Q: What are the two sequences?

A: The target is a DUF1330 domain-containing protein from Vibrio aestuarianus: MYEFLVGLEVSNDEVYSDYRSAMKPILKSFGGSFGFDFVVSEVLLSEVDDPINRVFTIRFPSQTAAEAFFSDSEYLKIKAQYFDASVSHTTIISSYEKAT

The starting binder is a nanobody, numbered sequentially rather than by an antibody scheme: QVQLVESGGGSVQAGGSLRLSCAASGKTDSIKVFGWFRQAPGKEREGVAALWRKSGRTYYADSVKGRFTVSLDNAKNTVYLQMNSLKPEDTALYYCAALKAGLLGGLIPFLYDYWGQGTQVTVSA

A model of the two together, with the target as the first chain:
């Protein structure tokens, strides 16, 4: 399993919810899934200046599957329509191989 | 909406130096990280260096630490890679890349949003 730990600044909760609904079927078709998903009440310490109000893990069967998903033409349309309009900052906190 | 153009590649003998430039144009305000990547013939693309625009933080692949320096001229929207003590194994096509997201701890090519066309570096023994 290949996993990302991601922090976001979500600027529009409703549009971001539309993003999640639209992208989930495509994510599943690449074998991907979410793990943890948190709304952040307060950032106490951060290595970056960008705000973070949402934290989640997203995982794939392999790094190749992750690459295929993030470059998929239908996903990119959904990202442009919903994610880019609802997320003002993205921080990739970590990525790693995870034992299944 | 962001264009990246690399320059400064060429041929040099081992132990020599080269300085690569990457001029960024378009909607560059969205860029948080500049990265340098390279791909040798028959090998996968690998990360070389990254620079976080706001903080000035840098990150280097172990194979280039102490030899390569990434820097940014904000006034010119140009990122540089100073390559010293070059080795034949540094021979590759070098790419500039830009990332709208913050990235901690890694040089992961598929996360980068914008890519240049590459500039060739050849280091002879």
């Amino acid at each position: 399993m290949y996993e990302f730990l991601v922090g976001l600044e979500v600027s529009n909760d409703e549009v971001y919810s539309d993003y999640r609904s639209a992208m989930k079927p495509i994510l599943k078709s690449f074998g991907g899934s979410f793990g943890f998903d948190f709304v952040v009440s307060e950032v106490l310490l951060s290595e970056v200046d960008d705000p973070i109000n949402r934290v989640f893990t997203i995982r794939f069967p392999s790094q190749t599957a992750a690459e295929a998903f993030f470059s998929d033409s239908e996903y990119l349309k959904i990202k442009a329509q919903y994610f880019d309009a609802s997320v003002s900052h993205t921080t990739i906190i970590s990525s790693y191989e995870k034992a299944t | 909406q962001v264009q990246l153009v690399e320059s400064g590649g060429g041929s040099v003998q081992a132990g020599g130096s080269l300085r690569l430039s990457c001029a960024a144009s378009g909607k560059t305000d969205s860029i948080k990280v500049f990265g340098w990547f390279r791909q040798a013939p028959g090998k996968e693309r690998e990360g070389v260096a990254a620079l976080w625009r706001k903080s000035g933080r840098t990150y280097y692949a172990d194979s280039v630490k102490g030899r390569f320096t990434v820097s940014l001229d904000n006034a010119k929207n140009t990122v540089y890679l100073q390559m010293n003590s070059l080795k034949p194994e540094d021979t590759a096509l070098y790419y500039c890349a830009a990332l709208k997201a913050g990235l901690l701890g890694g040089l992961i090519p598929f996360l980068y949003d914008y890519w240049g066309q590459g500039t060739q570096v050849t280091v002879s023994a």

Q: Where do they meet?

A: The binder's CDR3 pairs backbone to backbone with the target's T90–I92 strand and reaches a helix carrying A66 and E67. CDR1 and CDR2 face the target's acidic E47–D50 loop. All structures and outcomes here are model predictions, so experiments might show something different.

Q: Does L104I+F110S leave the binder binding better or worse than the starting sequence?

A: Worse, by prediction, with no reliable pose. In the starting CDR3, L104 lies against target E47, V48, T91 and I93, while F110 covers target F4, A66, E67 and F70. Isoleucine branches closer to the backbone and serine gives up the ring, so either could spoil the fit.

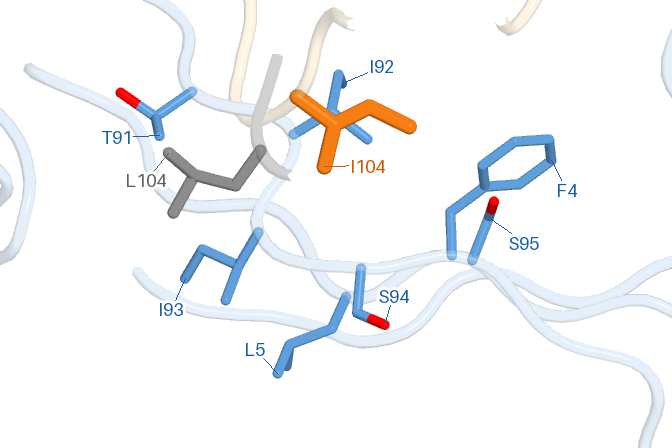
L104I, overlaid on the earlier pose near target T91, I92 and I93, with the old side chain gray, the new one orange and target residues blue. In every panel, a dashed line is a polar contact in that particular model; only those that persist from model to model count as bonds in the text.

Q: Is R57N+L104F tolerated without loss of affinity?

A: No, predicted affinity falls and the placement becomes uncertain. Neutral asparagine cannot keep the salt bridge from CDR2's R57 to target E47, and phenylalanine may be too bulky for L104's space.

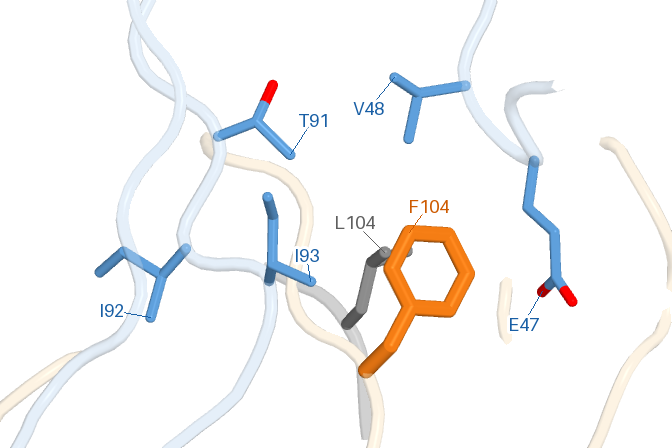
L104F beside target E47, V48, T91 and I93.

Q: Suppose someone swapped in F110L+L111V. Would that be an upgrade?

A: No, a predicted downgrade, without a dependable pose. Binder F110 and L111 both touch target F4, and L111 also meets target I92. Shrinking both may leave this hydrophobic patch poorly covered.

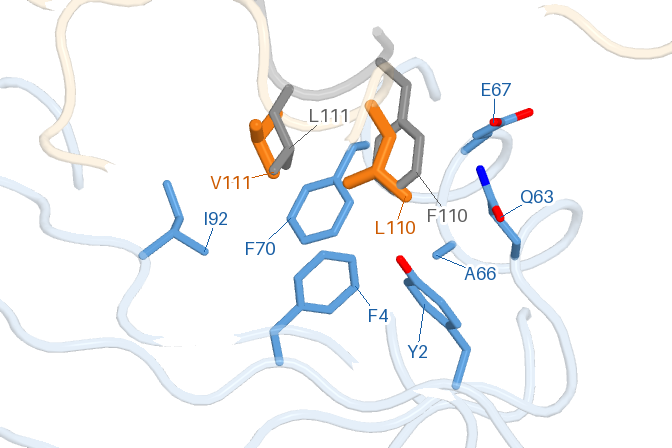
F110L+L111V near target F4, A66, E67 and I92.

Q: Is binding better or worse with A101P+L111F?

A: Worse in the model, which cannot place the binder with confidence. CDR3's A101 rests on target T90, just before the backbone pairing that proline might distort. A ring at 111 could also crowd target F4 and I92.

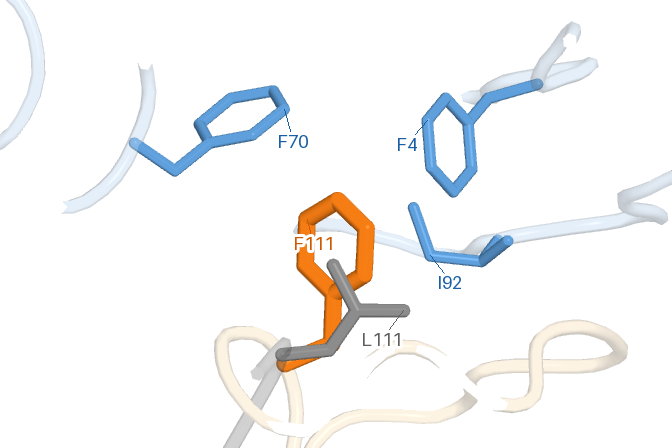
L111F near target F4, F70 and I92.

Q: Is L103G+F110L tolerated?

A: No, affinity is expected to drop, and the pose is unresolved. Glycine removes the CDR3 side chain that rests on target I92 and loosens the backbone, while leucine at 110 offers the target helix less surface.

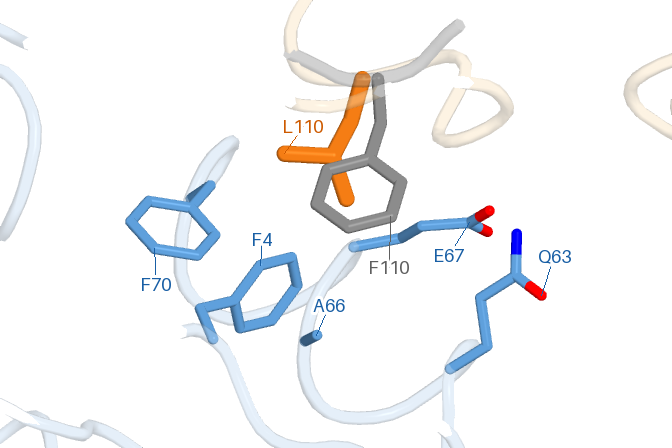
F110L near target F4, A66, E67 and F70.

Q: Would A101Q+L111N be an upgrade?

A: No, a computed downgrade, with no trustworthy arrangement. Glutamine needs more room beside target T90, and polar asparagine seems a poor partner for target F4 and I92.

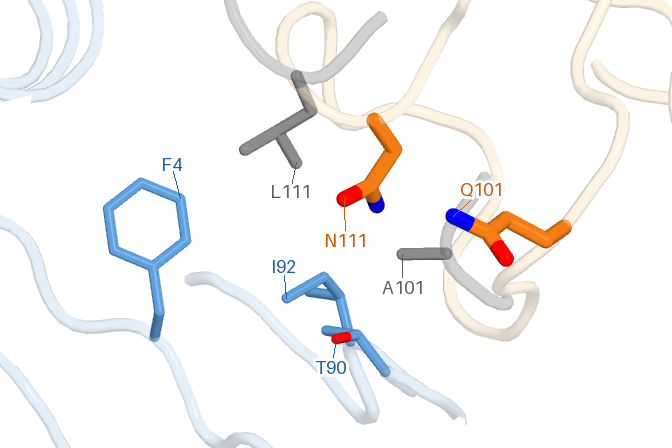
A101Q+L111N near target F4, T90 and I92.

Q: Does K100Y+L104I bind better or worse?

A: Worse, according to the model, and the pose is unclear. CDR3's K100 has no consistent target contact to lose. That casts suspicion on disturbing L104 beside target V48 and I93, though the tyrosine could contribute.

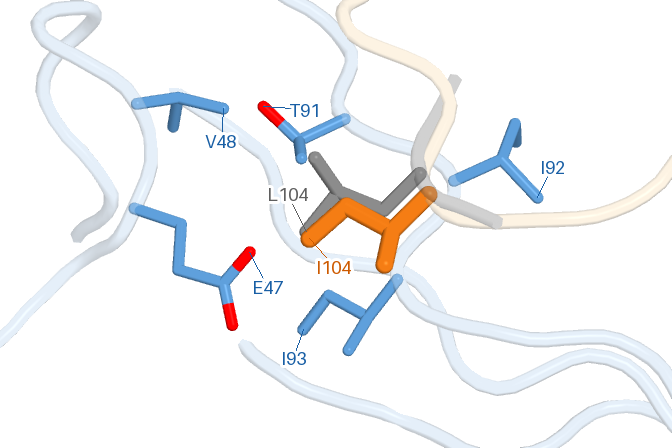
L104I near target V48, T91 and I93.

Q: Is L103A tolerated on its own?

A: No, modelled affinity falls and no convincing pose emerges. This mutation trims the side chain lying against target I92, which suggests that hydrophobic bulk here helps seat CDR3.

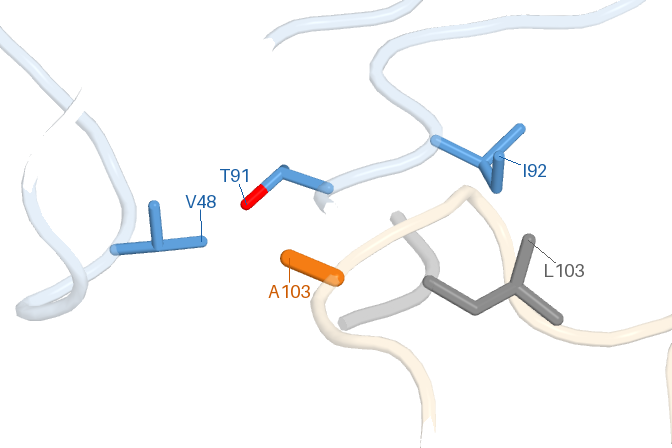
L103A near target V48, T91 and I92.

Q: Would swapping in K54R be an upgrade?

A: No, more of a wash in the predictions. CDR2's K54 touches target D49, whereas arginine keeps the charge but finds no lasting partner. That contact appears to matter little, and the starting design remains the parent sequence.

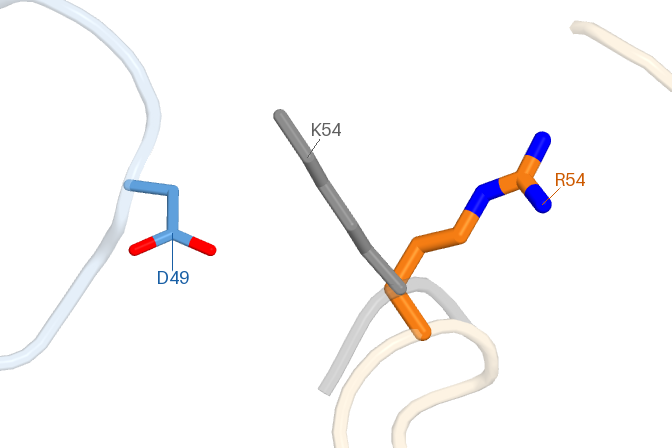
K54R beside target D49.

Q: With L103F, does the binder hold the target more tightly or less?

A: More tightly, the model predicts. Like leucine, phenylalanine rests on target I92, but its broad ring probably covers that hydrophobic side chain more fully. This fits the loss with alanine. L103F enters the parent sequence.

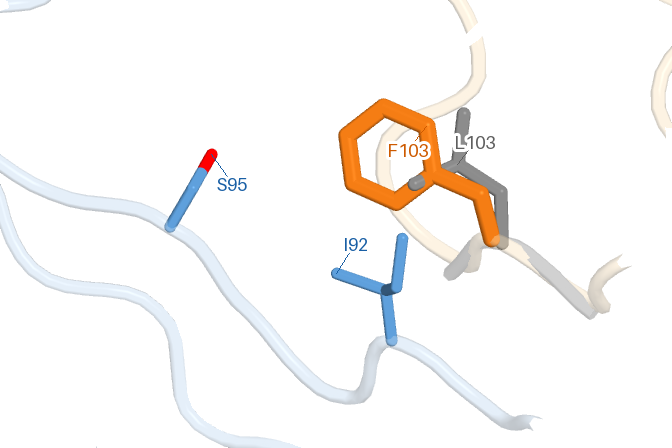
L103F near target I92 and S95.

Q: Is V33T+G102N tolerated?

A: Yes, and predicted affinity even improves greatly. CDR3's G102 offers only backbone hydrogen bonds to target T90 and I92. Asparagine keeps those, nestles against target V48 and T91, and adds hydrogen bonds to target D50 and T91. Binder W52 also gains contact with target E47.

CDR1's position 33 makes no regular target contact before or after. Asparagine's short polar side chain is therefore the likelier cause, though the pair is not separated. Both mutations join the parent sequence.

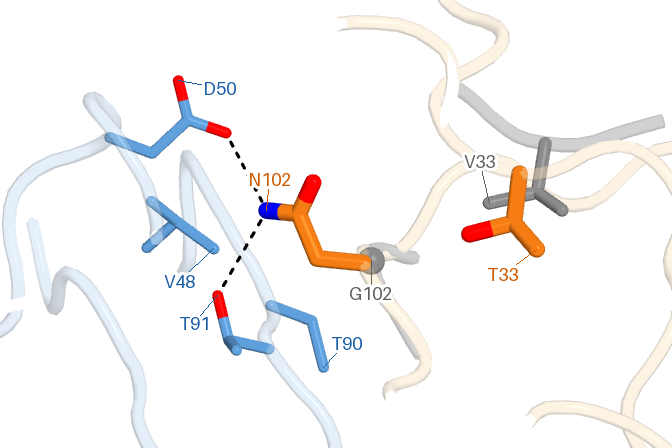
V33T+G102N, with target V48, D50, T90 and T91.

Q: Suppose someone added F34M+K100R. An upgrade?

A: No, predicted binding is about equal. CDR1's position 34 stays off the target with either residue. Arginine at 100 brings its positive charge near target K79, a possible repulsion, though the pair shows no net cost. Neither mutation is kept.

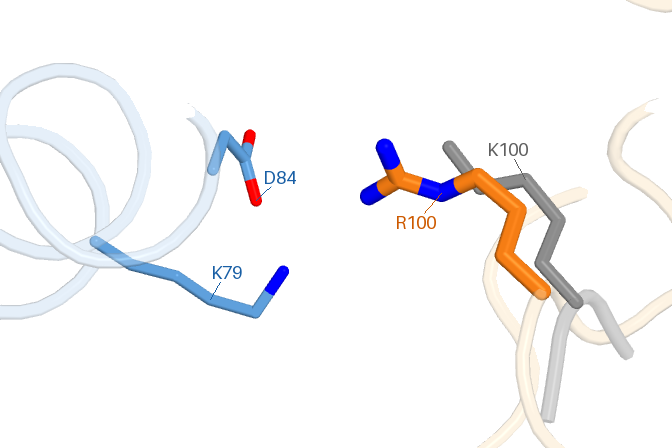
K100R near target K79 and D84.

Q: Does A101S+I108K bind better or worse than the parent sequence?

A: Far worse, by prediction. Serine keeps alanine's contact with target T90. In CDR3, however, I108 lies against target Y2, while lysine only grazes target Y2, Q63 and S95. Trading a hydrophobic contact for a charged side chain plausibly hurts, although serine may share the blame.

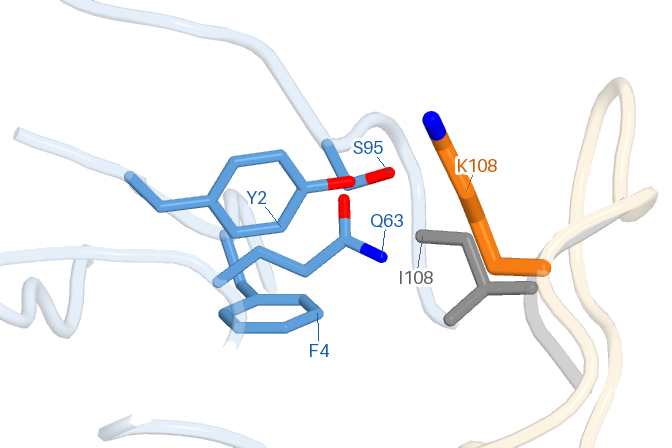
I108K near target Y2, F4, Q63 and S95.

Q: Is R57K+I108S tolerated?

A: No, some computed affinity is lost. Lysine preserves the salt bridge to target E47 but lacks arginine's additional packing there. Serine replaces isoleucine's packing against target Y2 with a hydrogen bond. Binder F110 now reaches Y2 as well, and binder L111 shifts from target I92 to F4. Keeping polar bonds apparently does not make up for the lost packing.

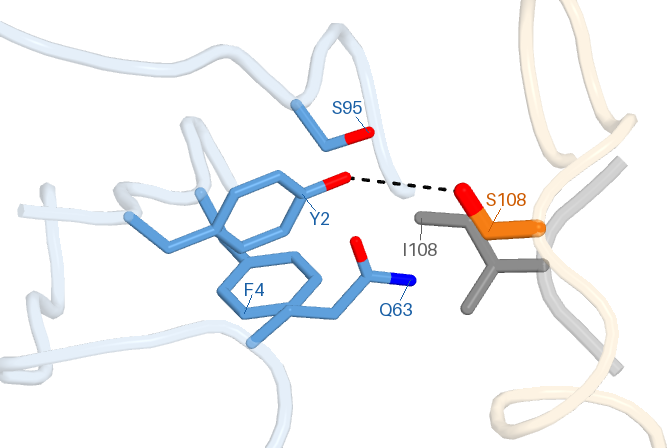
I108S near target Y2, F4, Q63 and S95.

Q: Would I108P+F110T be an upgrade?

A: No, a large predicted downgrade. Proline merely brushes target Y2 and its neighbors. Binder F110 spans target F4, Q63, A66 and E67, but threonine retains only E67. Thinning two adjacent hydrophobic contacts probably weakens this end of CDR3.

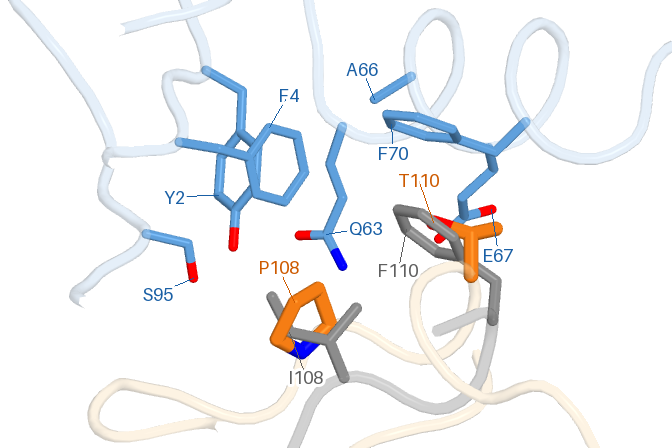
I108P+F110T near target Y2, F4, Q63, A66 and E67.

Q: Is binding better or worse with N102R?

A: Far worse in the model. Arginine forms a salt bridge with target D50 and keeps the backbone pairing and the contact with target V48. However, it loses asparagine's side-chain hydrogen bonds and its fit against target T91. Binder W52, K54 and I108 also lose contacts, despite gains at binder L104 and L111. The long side chain seems to unsettle a spot suited to a compact polar group.

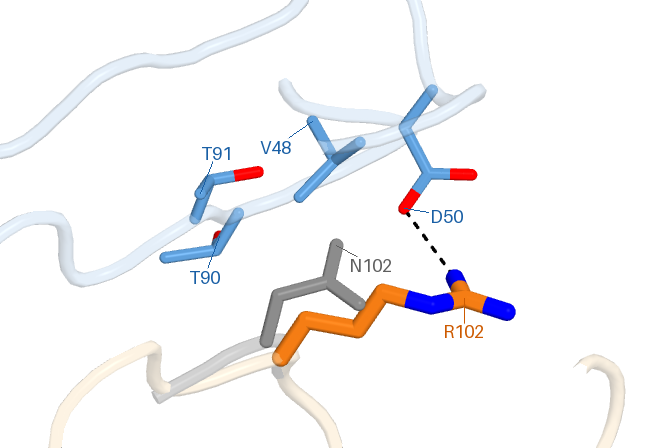
N102R among target V48, D50, T90 and T91.

Q: Is F34M+W52L tolerated?

A: Yes, and affinity is expected to improve. CDR2's W52 presses against target E47 and V48, whereas leucine only skims V48. Meanwhile, binder R57 gains a hydrogen bond to the backbone of target E47, binder L104 reaches that same glutamate, and binder L111 touches target F4.

Removing the bulky tryptophan may let its neighbors settle against the loop. M34 still makes no consistent target contact, but an indirect contribution remains possible. Both mutations are carried forward.

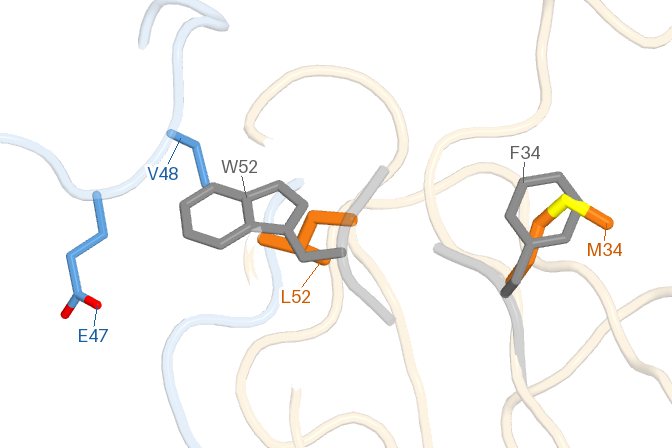
F34M+W52L, with target E47 and V48.

Q: Which design comes out best overall?

A: The one carrying V33T+F34M+W52L+G102N+L103F, which has a confidently modelled interface and is predicted to bind far better than the start: QVQLVESGGGSVQAGGSLRLSCAASGKTDSIKTMGWFRQAPGKEREGVAALLRKSGRTYYADSVKGRFTVSLDNAKNTVYLQMNSLKPEDTALYYCAALKANFLGGLIPFLYDYWGQGTQVTVSA

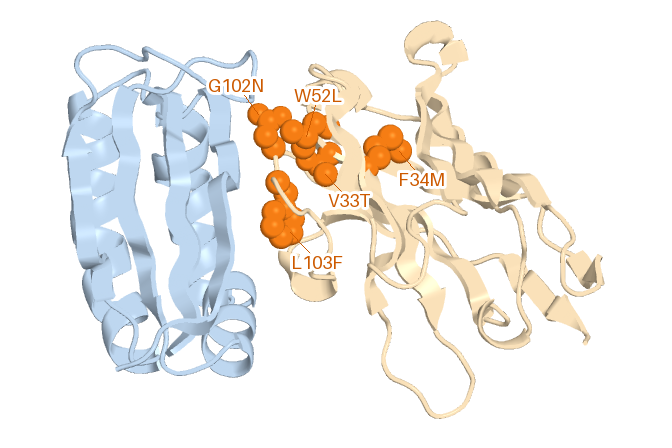
The final complex, with the target pale blue, the binder pale orange and the side chains that differ from the start as orange spheres.

Q: What does this target want from a binder?

A: The predictions favor a CDR3 that pairs with the backbone of target T90 and I92. Along that stretch, they favor small A101, compact polar N102 bonding to target D50 and T91, aromatic F103 over target I92, and L104 beside target I93. They also favor hydrophobic I108 against target Y2, F110 against the helix, and L111 against target F4 and I92.

At the acidic loop, the favored design uses binder R57 for target E47 and binder K32 and K54 for target D50, with leucine rather than tryptophan at 52.

The clearest things to avoid are a long arginine at 102 and a side chain as small as alanine at 103. Replacing binder A101, L104, I108, F110 or L111 also accompanies weaker predicted binding, but those mutations all come in pairs, so their individual costs are uncertain.